# Exploring an antibody Fv against a histidine kinase

The starting design is an antibody Fv set against a histidine kinase from Alphaproteobacteria, whose sequence here may be a single domain.

Target: MATILIVEDEVFVLQAAEWAVEDMGHSPLMASDLTEALAHLSASGSIDALFVDIRLRALARGGYDVANQAIRIRPDLRVLYTSGTPLNTEMASLFVNGGQFLAKPYTPEDLGTSLGSLLETLGQ

Starting design: VH: QVQLVQSGAEVKKPGASVKVSCKASGYTFPVSFDNWMRQAPGQGLEWMGWIATVNGYTTYADKFQGRVTFTLDTSISTAYMELSRLRSDDTAVYYCAREGLIRGYFLIAYWGQGTLVTVSS VL: DVVMTQSPLSLPVTLGQPASISCRSSQSLQFDEGGAYLHWYLQKPGQSPQLLIYLVSNRASGVPDRFSGSGSGTDFTLKISRVEAEDVGVYYCMQDPQTTFTFGQGTKLEIK

The predicted pose of the binder on its target:
Amino acid sequence: MATILIVEDEVFVLQAAEWAVEDMGHSPLMASDLTEALAHLSASGSIDALFVDIRLRALARGGYDVANQAIRIRPDLRVLYTSGTPLNTEMASLFVNGGQFLAKPYTPEDLGTSLGSLLETLGQ
Amino acid sequence: QVQLVQSGAEVKKPGASVKVSCKASGYTFPVSFDNWMRQAPGQGLEWMGWIATVNGYTTYADKFQGRVTFTLDTSISTAYMELSRLRSDDTAVYYCAREGLIRGYFLIAYWGQGTLVTVSS
Amino acid sequence: DVVMTQSPLSLPVTLGQPASISCRSSQSLQFDEGGAYLHWYLQKPGQSPQLLIYLVSNRASGVPDRFSGSGSGTDFTLKISRVEAEDVGVYYCMQDPQTTFTFGQGTKLEIK
């Protein structure tokens, strides 16, 4: 069981991700912007992974900012980025070290596979 | 309004250490980073590193690794920079600066007044 | 280890004339087609630095509209349309990648 911070500004997408994370037996935390994400990140509870949409509230770099600030205060955090834009080298150059990517649209099974892969690196 | 007030000027001999304080007020955002920069006479700004205000995690610029230490006293909203084994080329004005959230982005936005540290024999 | 290079390092200008400062990075600062991690600071004589322009072209609060920024990739420019006496000081470009910050050498603007 892991704690997953989900950051997504679209309510139905956020709810779908929450349910998928719960169905995998993990504990979801939800945020819709940087401020809410930082509130969770600054709390005393553990957070094992961040699942973040690159575009937040029409801010093109919003998800990069969330991840960058998260790593500054939780350096062992694993990050999974998601976007409707196909992965390219410019995007990857902005990822935190070890950051992984899940393209939209994705199924709950796609998310489960990606989180499983991401979380396998926690013990290493 | 955010204000950063630094400790006063210091004169030190080579080999000594100096500890500069930076007291913050008016800051309401739950997470921030206190950055330290220095500026030798007639020279440009040089970034030394930062400390996270929420948990004290630090990053130091490679040039200062092993000589600089950042600390916090959250009970008095004060950050500290200690530089050890001083040499004459450490003579500079030292600045603290806090990051703020500006239009959804975290940027270095608030600066202390600077602290002159003079290292001479 | 991003290197920021400013040009010129000394910029004497006549009051009321335009001024232009160039900043070049050793690596692309672009994060998408619309933005880059490049900011400008002004240090007026005897003062601490202050934020002038952020994310290439956005003026900080209280900055006059005679200041503008532009550029992309590795090449960036700060322009002052008409220099005023209060504009004297040292201008720095700065990049803020994920974990480290780097300033340019500074451009000293003076009234001649």

Binder residues are marked heavy or light, and all others belong to the target. Numbering is sequential along each chain. Every structure and outcome reflects a prediction model's view of the interface rather than a laboratory measurement.

Heavy F29 and V31 lie around target L38, while heavy F33, W50 and E99 gather at target R72. Heavy V54, N55 and Y57 sit around target I73 and P75. Heavy Y105, light F31 and light Y37 meet target R61.

## Heavy Y105L and light Y37F

Heavy Y105 rests on target L59, R61 and D65, and light Y37 on R61. Would heavy Y105L with light Y37F hurt the binder's grip?

No, predicted binding improves, and this design becomes the parent, the basis for further changes. Heavy L105 only grazes L59 and D65, and light F37 has no steady partner, so the contacts do not explain the gain.

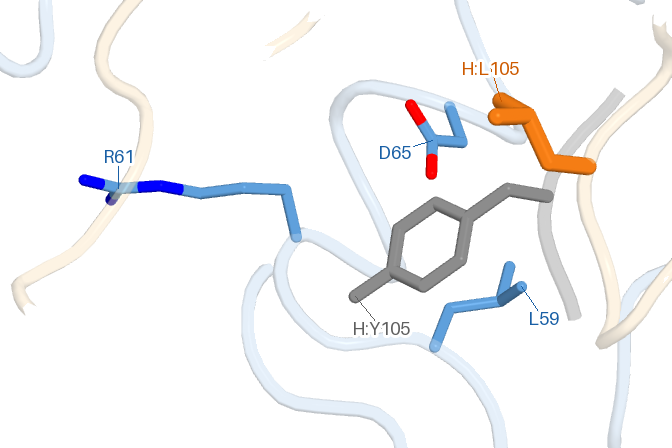
Heavy Y105L beside target L59, R61 and D65, with the old side chain gray, the new one orange and the target blue. Each close-up shows one of several predicted models, with close polar atoms joined by dashes; the discussion ignores those that don't recur across predictions.

## Light P97R

Light P97 just brushes target N68. Does light P97R retain, exceed or fall short of the parent's binding?

It is predicted to exceed it, and is carried forward. Light R97 hydrogen-bonds to N68 through its own backbone, bonds to the backbone and side chain of S93, and lies against L94. Arginine's reach and hydrogen-bond donors, which proline lacks, probably help.

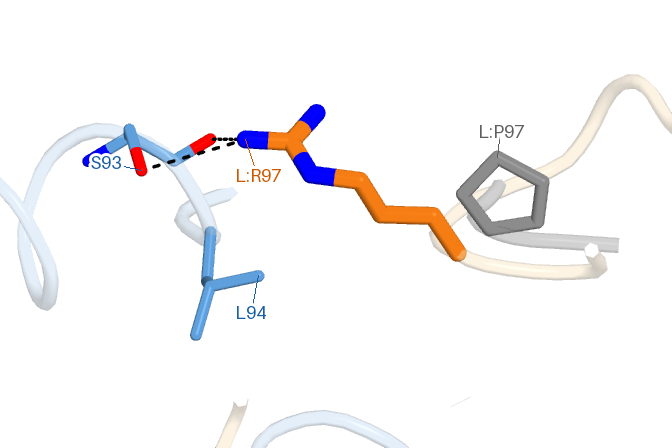
Light P97R beside target S93 and L94.

## Light F31Q and R97Y

Light F31 covers target A60, R61 and Y64, while light R97 engages N68, S93 and L94. Do light F31Q and R97Y impair binding?

Yes, predicted binding drops sharply, and the parent stays. Light Q31 merely skims R61 and D65, and light Y97 keeps only L94. Lost aromatic packing and lost hydrogen bonds may both contribute.

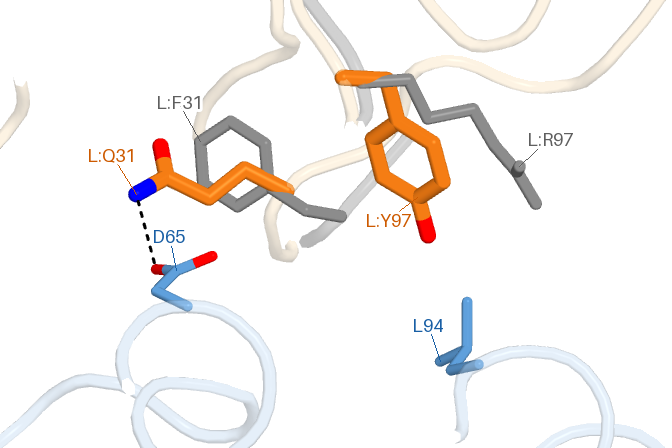
Light F31Q and R97Y near target D65 and L94, with the old binder laid onto the new pose.

## Heavy A52Y and Y57T

Heavy A52 grazes target R72, and heavy Y57 leans on P75. Would heavy A52Y with Y57T loosen the grip?

Yes, binding is expected to weaken greatly. Heavy Y52 hydrogen-bonds to S42 and meets I73, and heavy T57 keeps P75. However, heavy F29 leaves T35 and L38, and heavy V54 leaves I73, suggesting that the new ring may displace its neighbors.

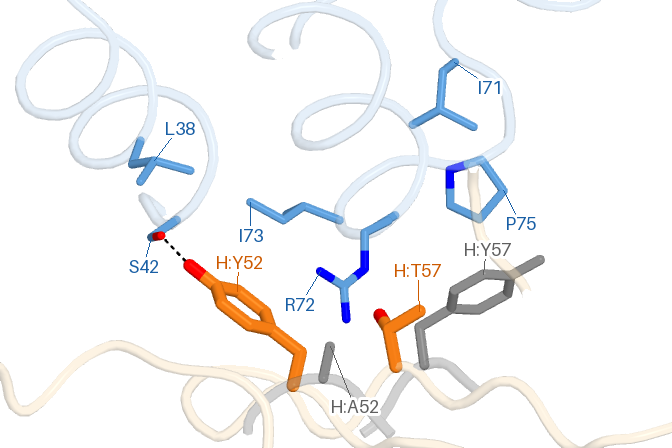
Heavy A52Y and Y57T near target S42, R72, I73 and P75.

## Light F37Y and Q98A

In the parent, light F37 touches target R61 and L94, and light Q98 hydrogen-bonds to the backbone of L94 and F95. Does light F37Y with Q98A match, beat or trail its binding?

It trails in the prediction. Light Y37 only brushes Y64, D65 and N68, light A98 has no lasting contact, and heavy F106 loses its backbone hydrogen bond to R61. Either change could be responsible.

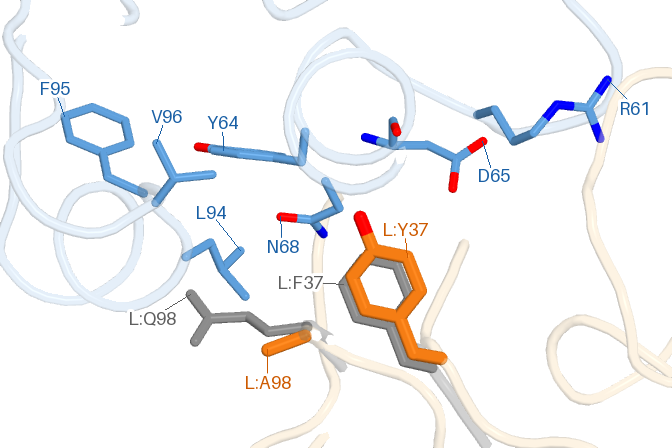
Light F37Y and Q98A near target R61, Y64, N68, L94 and F95.

## Light F37Q

Does light F37Q, which removes the ring lying against target R61 and L94, impair binding?

Yes, modelled binding is far weaker. Light Q37 hydrogen-bonds to R61 but misses L94, while heavy F106 loses its bond to R61 and heavy L105 leaves L59. The nonpolar ring may support this region in a way that a new hydrogen bond cannot replace.

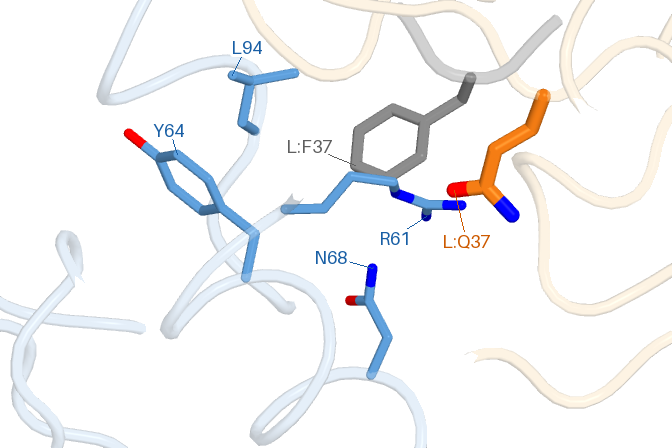
Light F37Q among target R61, Y64, N68 and L94.

## Light R97F and Q98T

Light R97 bonds to target N68 and S93, and light Q98 to the backbone of L94 and F95. Would light R97F with Q98T hurt the grip?

Yes, the predicted loss is large. The binder cannot be placed reliably, so its new contacts are unknown. Removing both long polar side chains is a plausible cause.

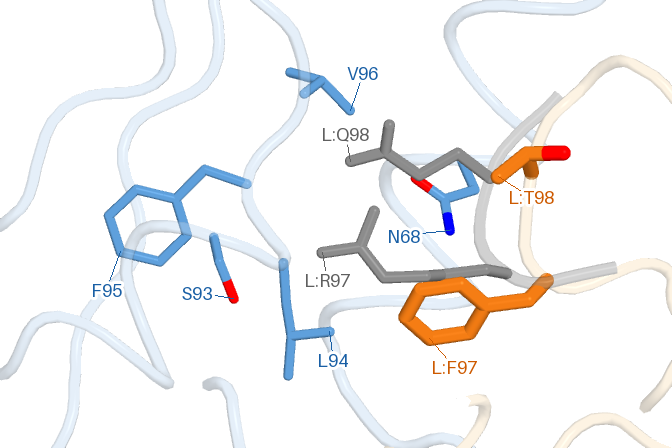
Light R97F and Q98T with target N68, S93, L94 and F95.

## Light Q98M

Light Q98M removes the amide that bonds to the target backbone at L94 and F95. Does binding hold, rise or fall?

It should hold about steady, and the parent is kept. Light M98 nestles against L94, and this nonpolar contact may offset the missing hydrogen bonds.

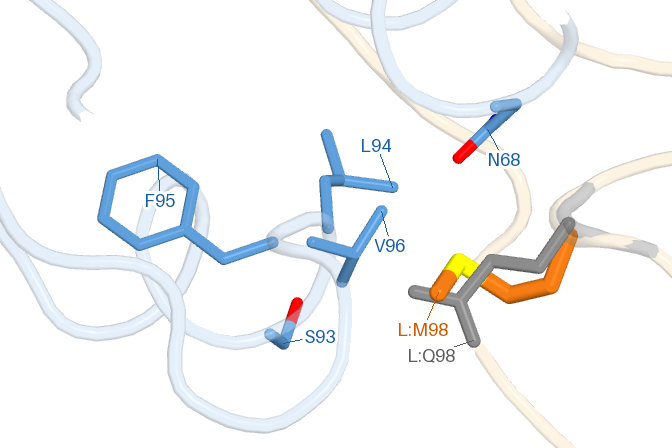
Light Q98M near target S93, L94 and F95.

## Heavy W50R and L105W

Heavy W50 lies against target R72, and heavy L105 now against L59, A60 and R61. Do heavy W50R and L105W impair binding?

Yes, severely, according to the prediction, and no trustworthy pose emerges. Arginine might repel R72, or tryptophan might crowd the loop around A60, but the effects cannot be separated.

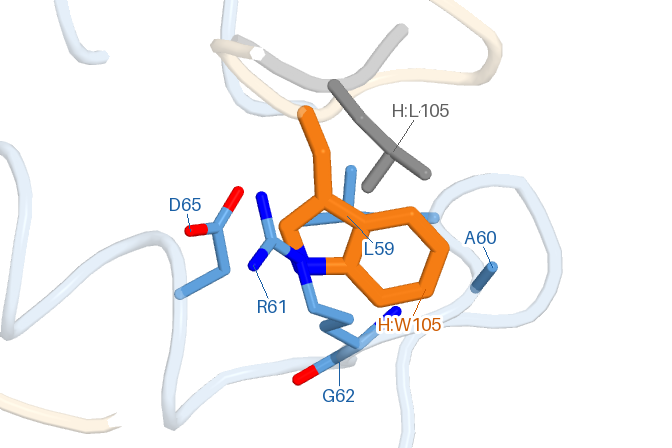
Heavy L105W laid onto the earlier design's pose, near target L59, A60, R61 and D65.

## Heavy F33D and light F31I

Heavy F33 covers target R72 and I73, and light F31 covers A60, R61 and Y64. Would heavy F33D with light F31I weaken the hold?

Yes, computed binding is much poorer, and the binder's placement is uncertain. Losing a broad aromatic face beside each target arginine probably removes too much packing.

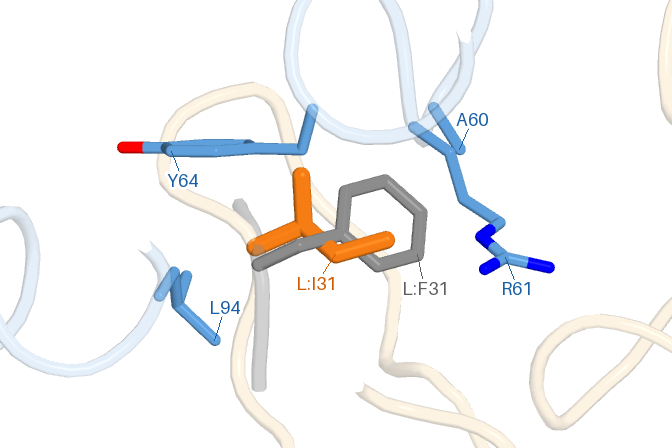
Light F31I with target A60, R61, Y64 and L94.

## Heavy F29L and light F101E

Heavy F29 rests on target T35 and L38, while light F101 scarcely reaches R72. Does heavy F29L with light F101E retain, exceed or fall short of the parent's binding?

It is predicted to fall short. Heavy L29 finds no steady contact, and light E101 still only grazes R72, without a salt bridge. Packing seems to be given up with nothing gained from the charge.

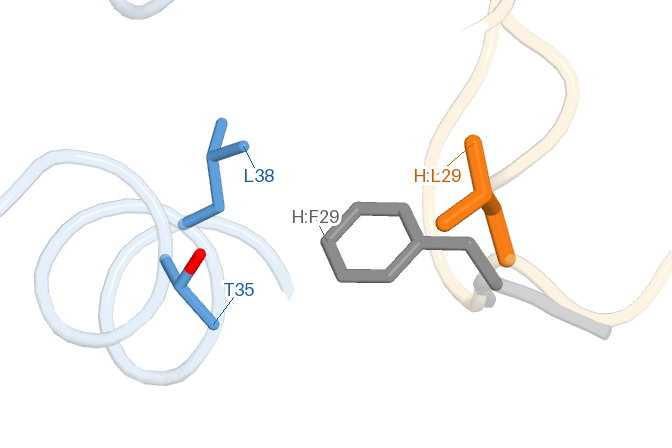
Heavy F29L beside target T35 and L38.

## Heavy L105E and light Q30M

Heavy L105 sits against target L59, A60 and R61, and light Q30 brushes E90 and L94. Do heavy L105E and light Q30M impair binding?

No, predicted binding improves greatly, and this design becomes the parent. Heavy E105 forms a salt bridge with R61 and a hydrogen bond to the backbone of A60, despite the like charge of D65 nearby. Light M30 hardly meets L94, so glutamate looks the likelier contributor, though neither change is tested alone.

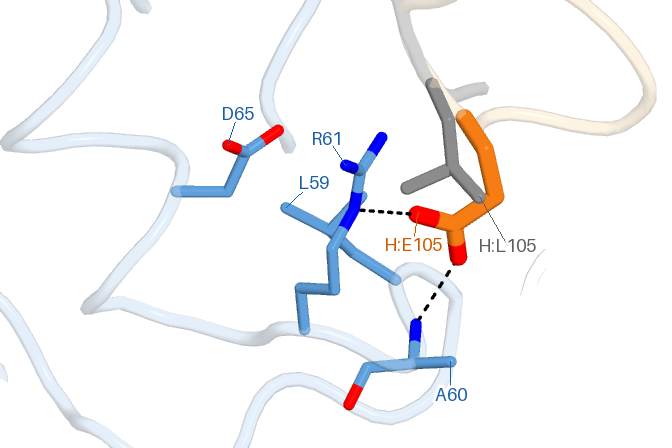
Heavy L105E beside target L59, A60, R61 and D65.

## Heavy N55T

Heavy N55 hydrogen-bonds to the backbone of target I73. Would heavy N55T hurt the grip?

No, binding is expected to stay about level, and the parent remains. Heavy T55 keeps the bond and leans on I73, while heavy V54 loses touch with that residue, apparently an even trade.

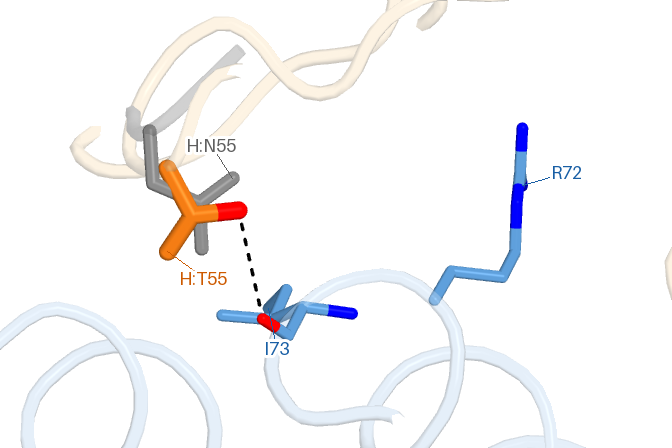
Heavy N55T beside target R72 and I73.

## Heavy F33M and light R97S

Heavy F33 lies on target R72 and I73, and light R97 engages N68, S93 and L94. Does heavy F33M with light R97S equal, surpass or trail the parent?

Its modelled binding trails. Heavy M33 keeps both partners, but light S97 retains only the backbone bond to N68. Heavy-chain packing on L38 and I73 also thins, and new contacts from light F37 and light Q98 apparently do not compensate.

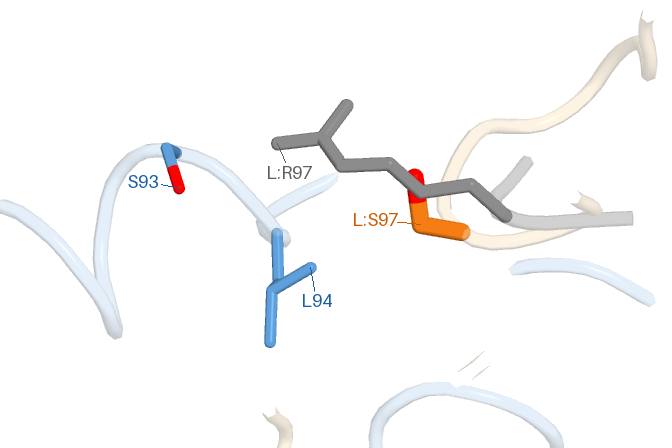
Light R97S beside target S93 and L94.

## Heavy V31I and E105D

Heavy V31 touches target L38 and I73, and heavy E105 bonds to A60 and R61. Do heavy V31I and E105D impair binding?

Yes, predicted binding declines. Heavy I31 trades I73 for S42. Heavy D105 keeps the salt bridge but loses the bond to A60, perhaps because aspartate is shorter. Either shift could matter.

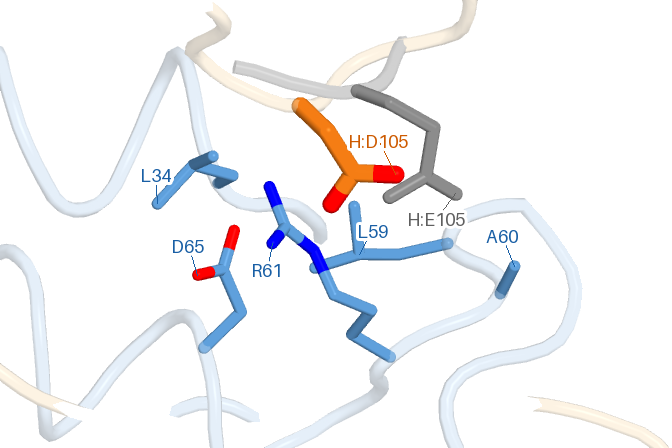
Heavy E105D near target L59, A60, R61 and D65.

## Heavy E105M and light D96R

Heavy E105 and light D96 both form salt bridges with target R61. Would heavy E105M with light D96R hurt the grip?

Yes, the predicted grip is far weaker. Heavy M105 only skims L34 and D65, and light R96 brings positive charge close to R72. The lost bridges and added repulsion probably act together.

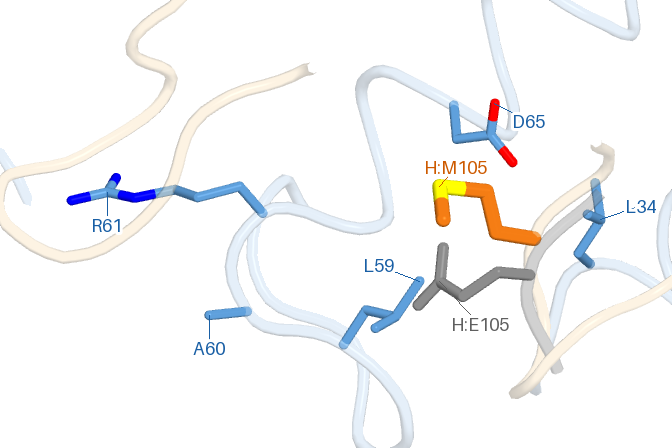
Heavy E105M near target L34, A60, R61 and D65.

## Heavy F33A

Heavy F33A removes the ring covering target R72 and I73. Does this design retain, exceed or fall short of the parent's binding?

It falls far short in the prediction. Heavy A33 scarcely reaches R72, heavy Y57 leaves I73, and light T99 leaves I71 and R72. The ring appears to support neighboring contacts as well as its own.

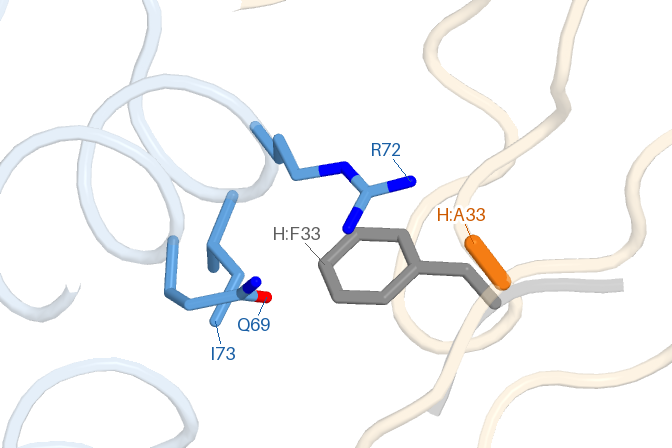
Heavy F33A beside target Q69, R72 and I73.

## The final design

The best design carries heavy Y105E with light Q30M, Y37F and P97R. Its predicted binding is far better than the starting design's, and its interface is modelled with confidence.

Final sequence: VH: QVQLVQSGAEVKKPGASVKVSCKASGYTFPVSFDNWMRQAPGQGLEWMGWIATVNGYTTYADKFQGRVTFTLDTSISTAYMELSRLRSDDTAVYYCAREGLIRGEFLIAYWGQGTLVTVSS VL: DVVMTQSPLSLPVTLGQPASISCRSSQSLMFDEGGAFLHWYLQKPGQSPQLLIYLVSNRASGVPDRFSGSGSGTDFTLKISRVEAEDVGVYYCMQDRQTTFTFGQGTKLEIK

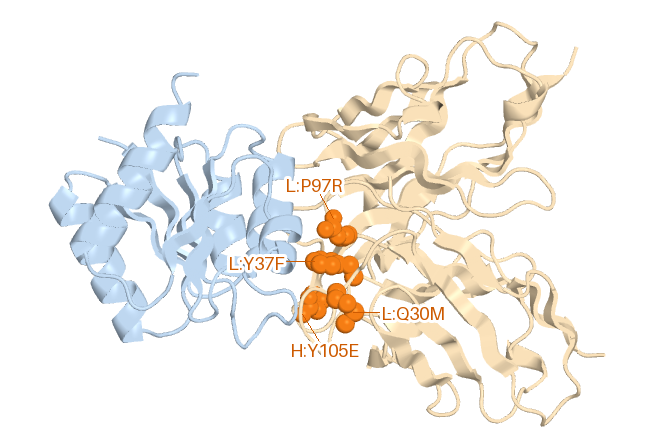
The whole final complex, with the target pale blue, the binder pale orange and side chains that differ from the start as orange spheres.

## What does this target want from a binder?

The predictions favor surrounding target R61 and R72 with acids and aromatic rings. At R61, heavy E105 and light D96 supply the charge, with glutamate also reaching the backbone of A60, while light F31 and light F37 supply the rings. At R72, heavy E99 works alongside heavy F33 and heavy W50. Elsewhere, they favor a long hydrogen-bond donor at light 97, facing S93, and a large nonpolar side chain at heavy 29, facing T35 and L38. Heavy 55 tolerates threonine, and light 98 methionine.

They argue most directly against alanine at heavy 33 and glutamine at light 37. Paired changes also caution against replacing light F31 or light R97, shortening or neutralizing heavy E105, adding bulk at heavy 52, and placing positive charge at heavy 50 or light 96, near the target's arginines.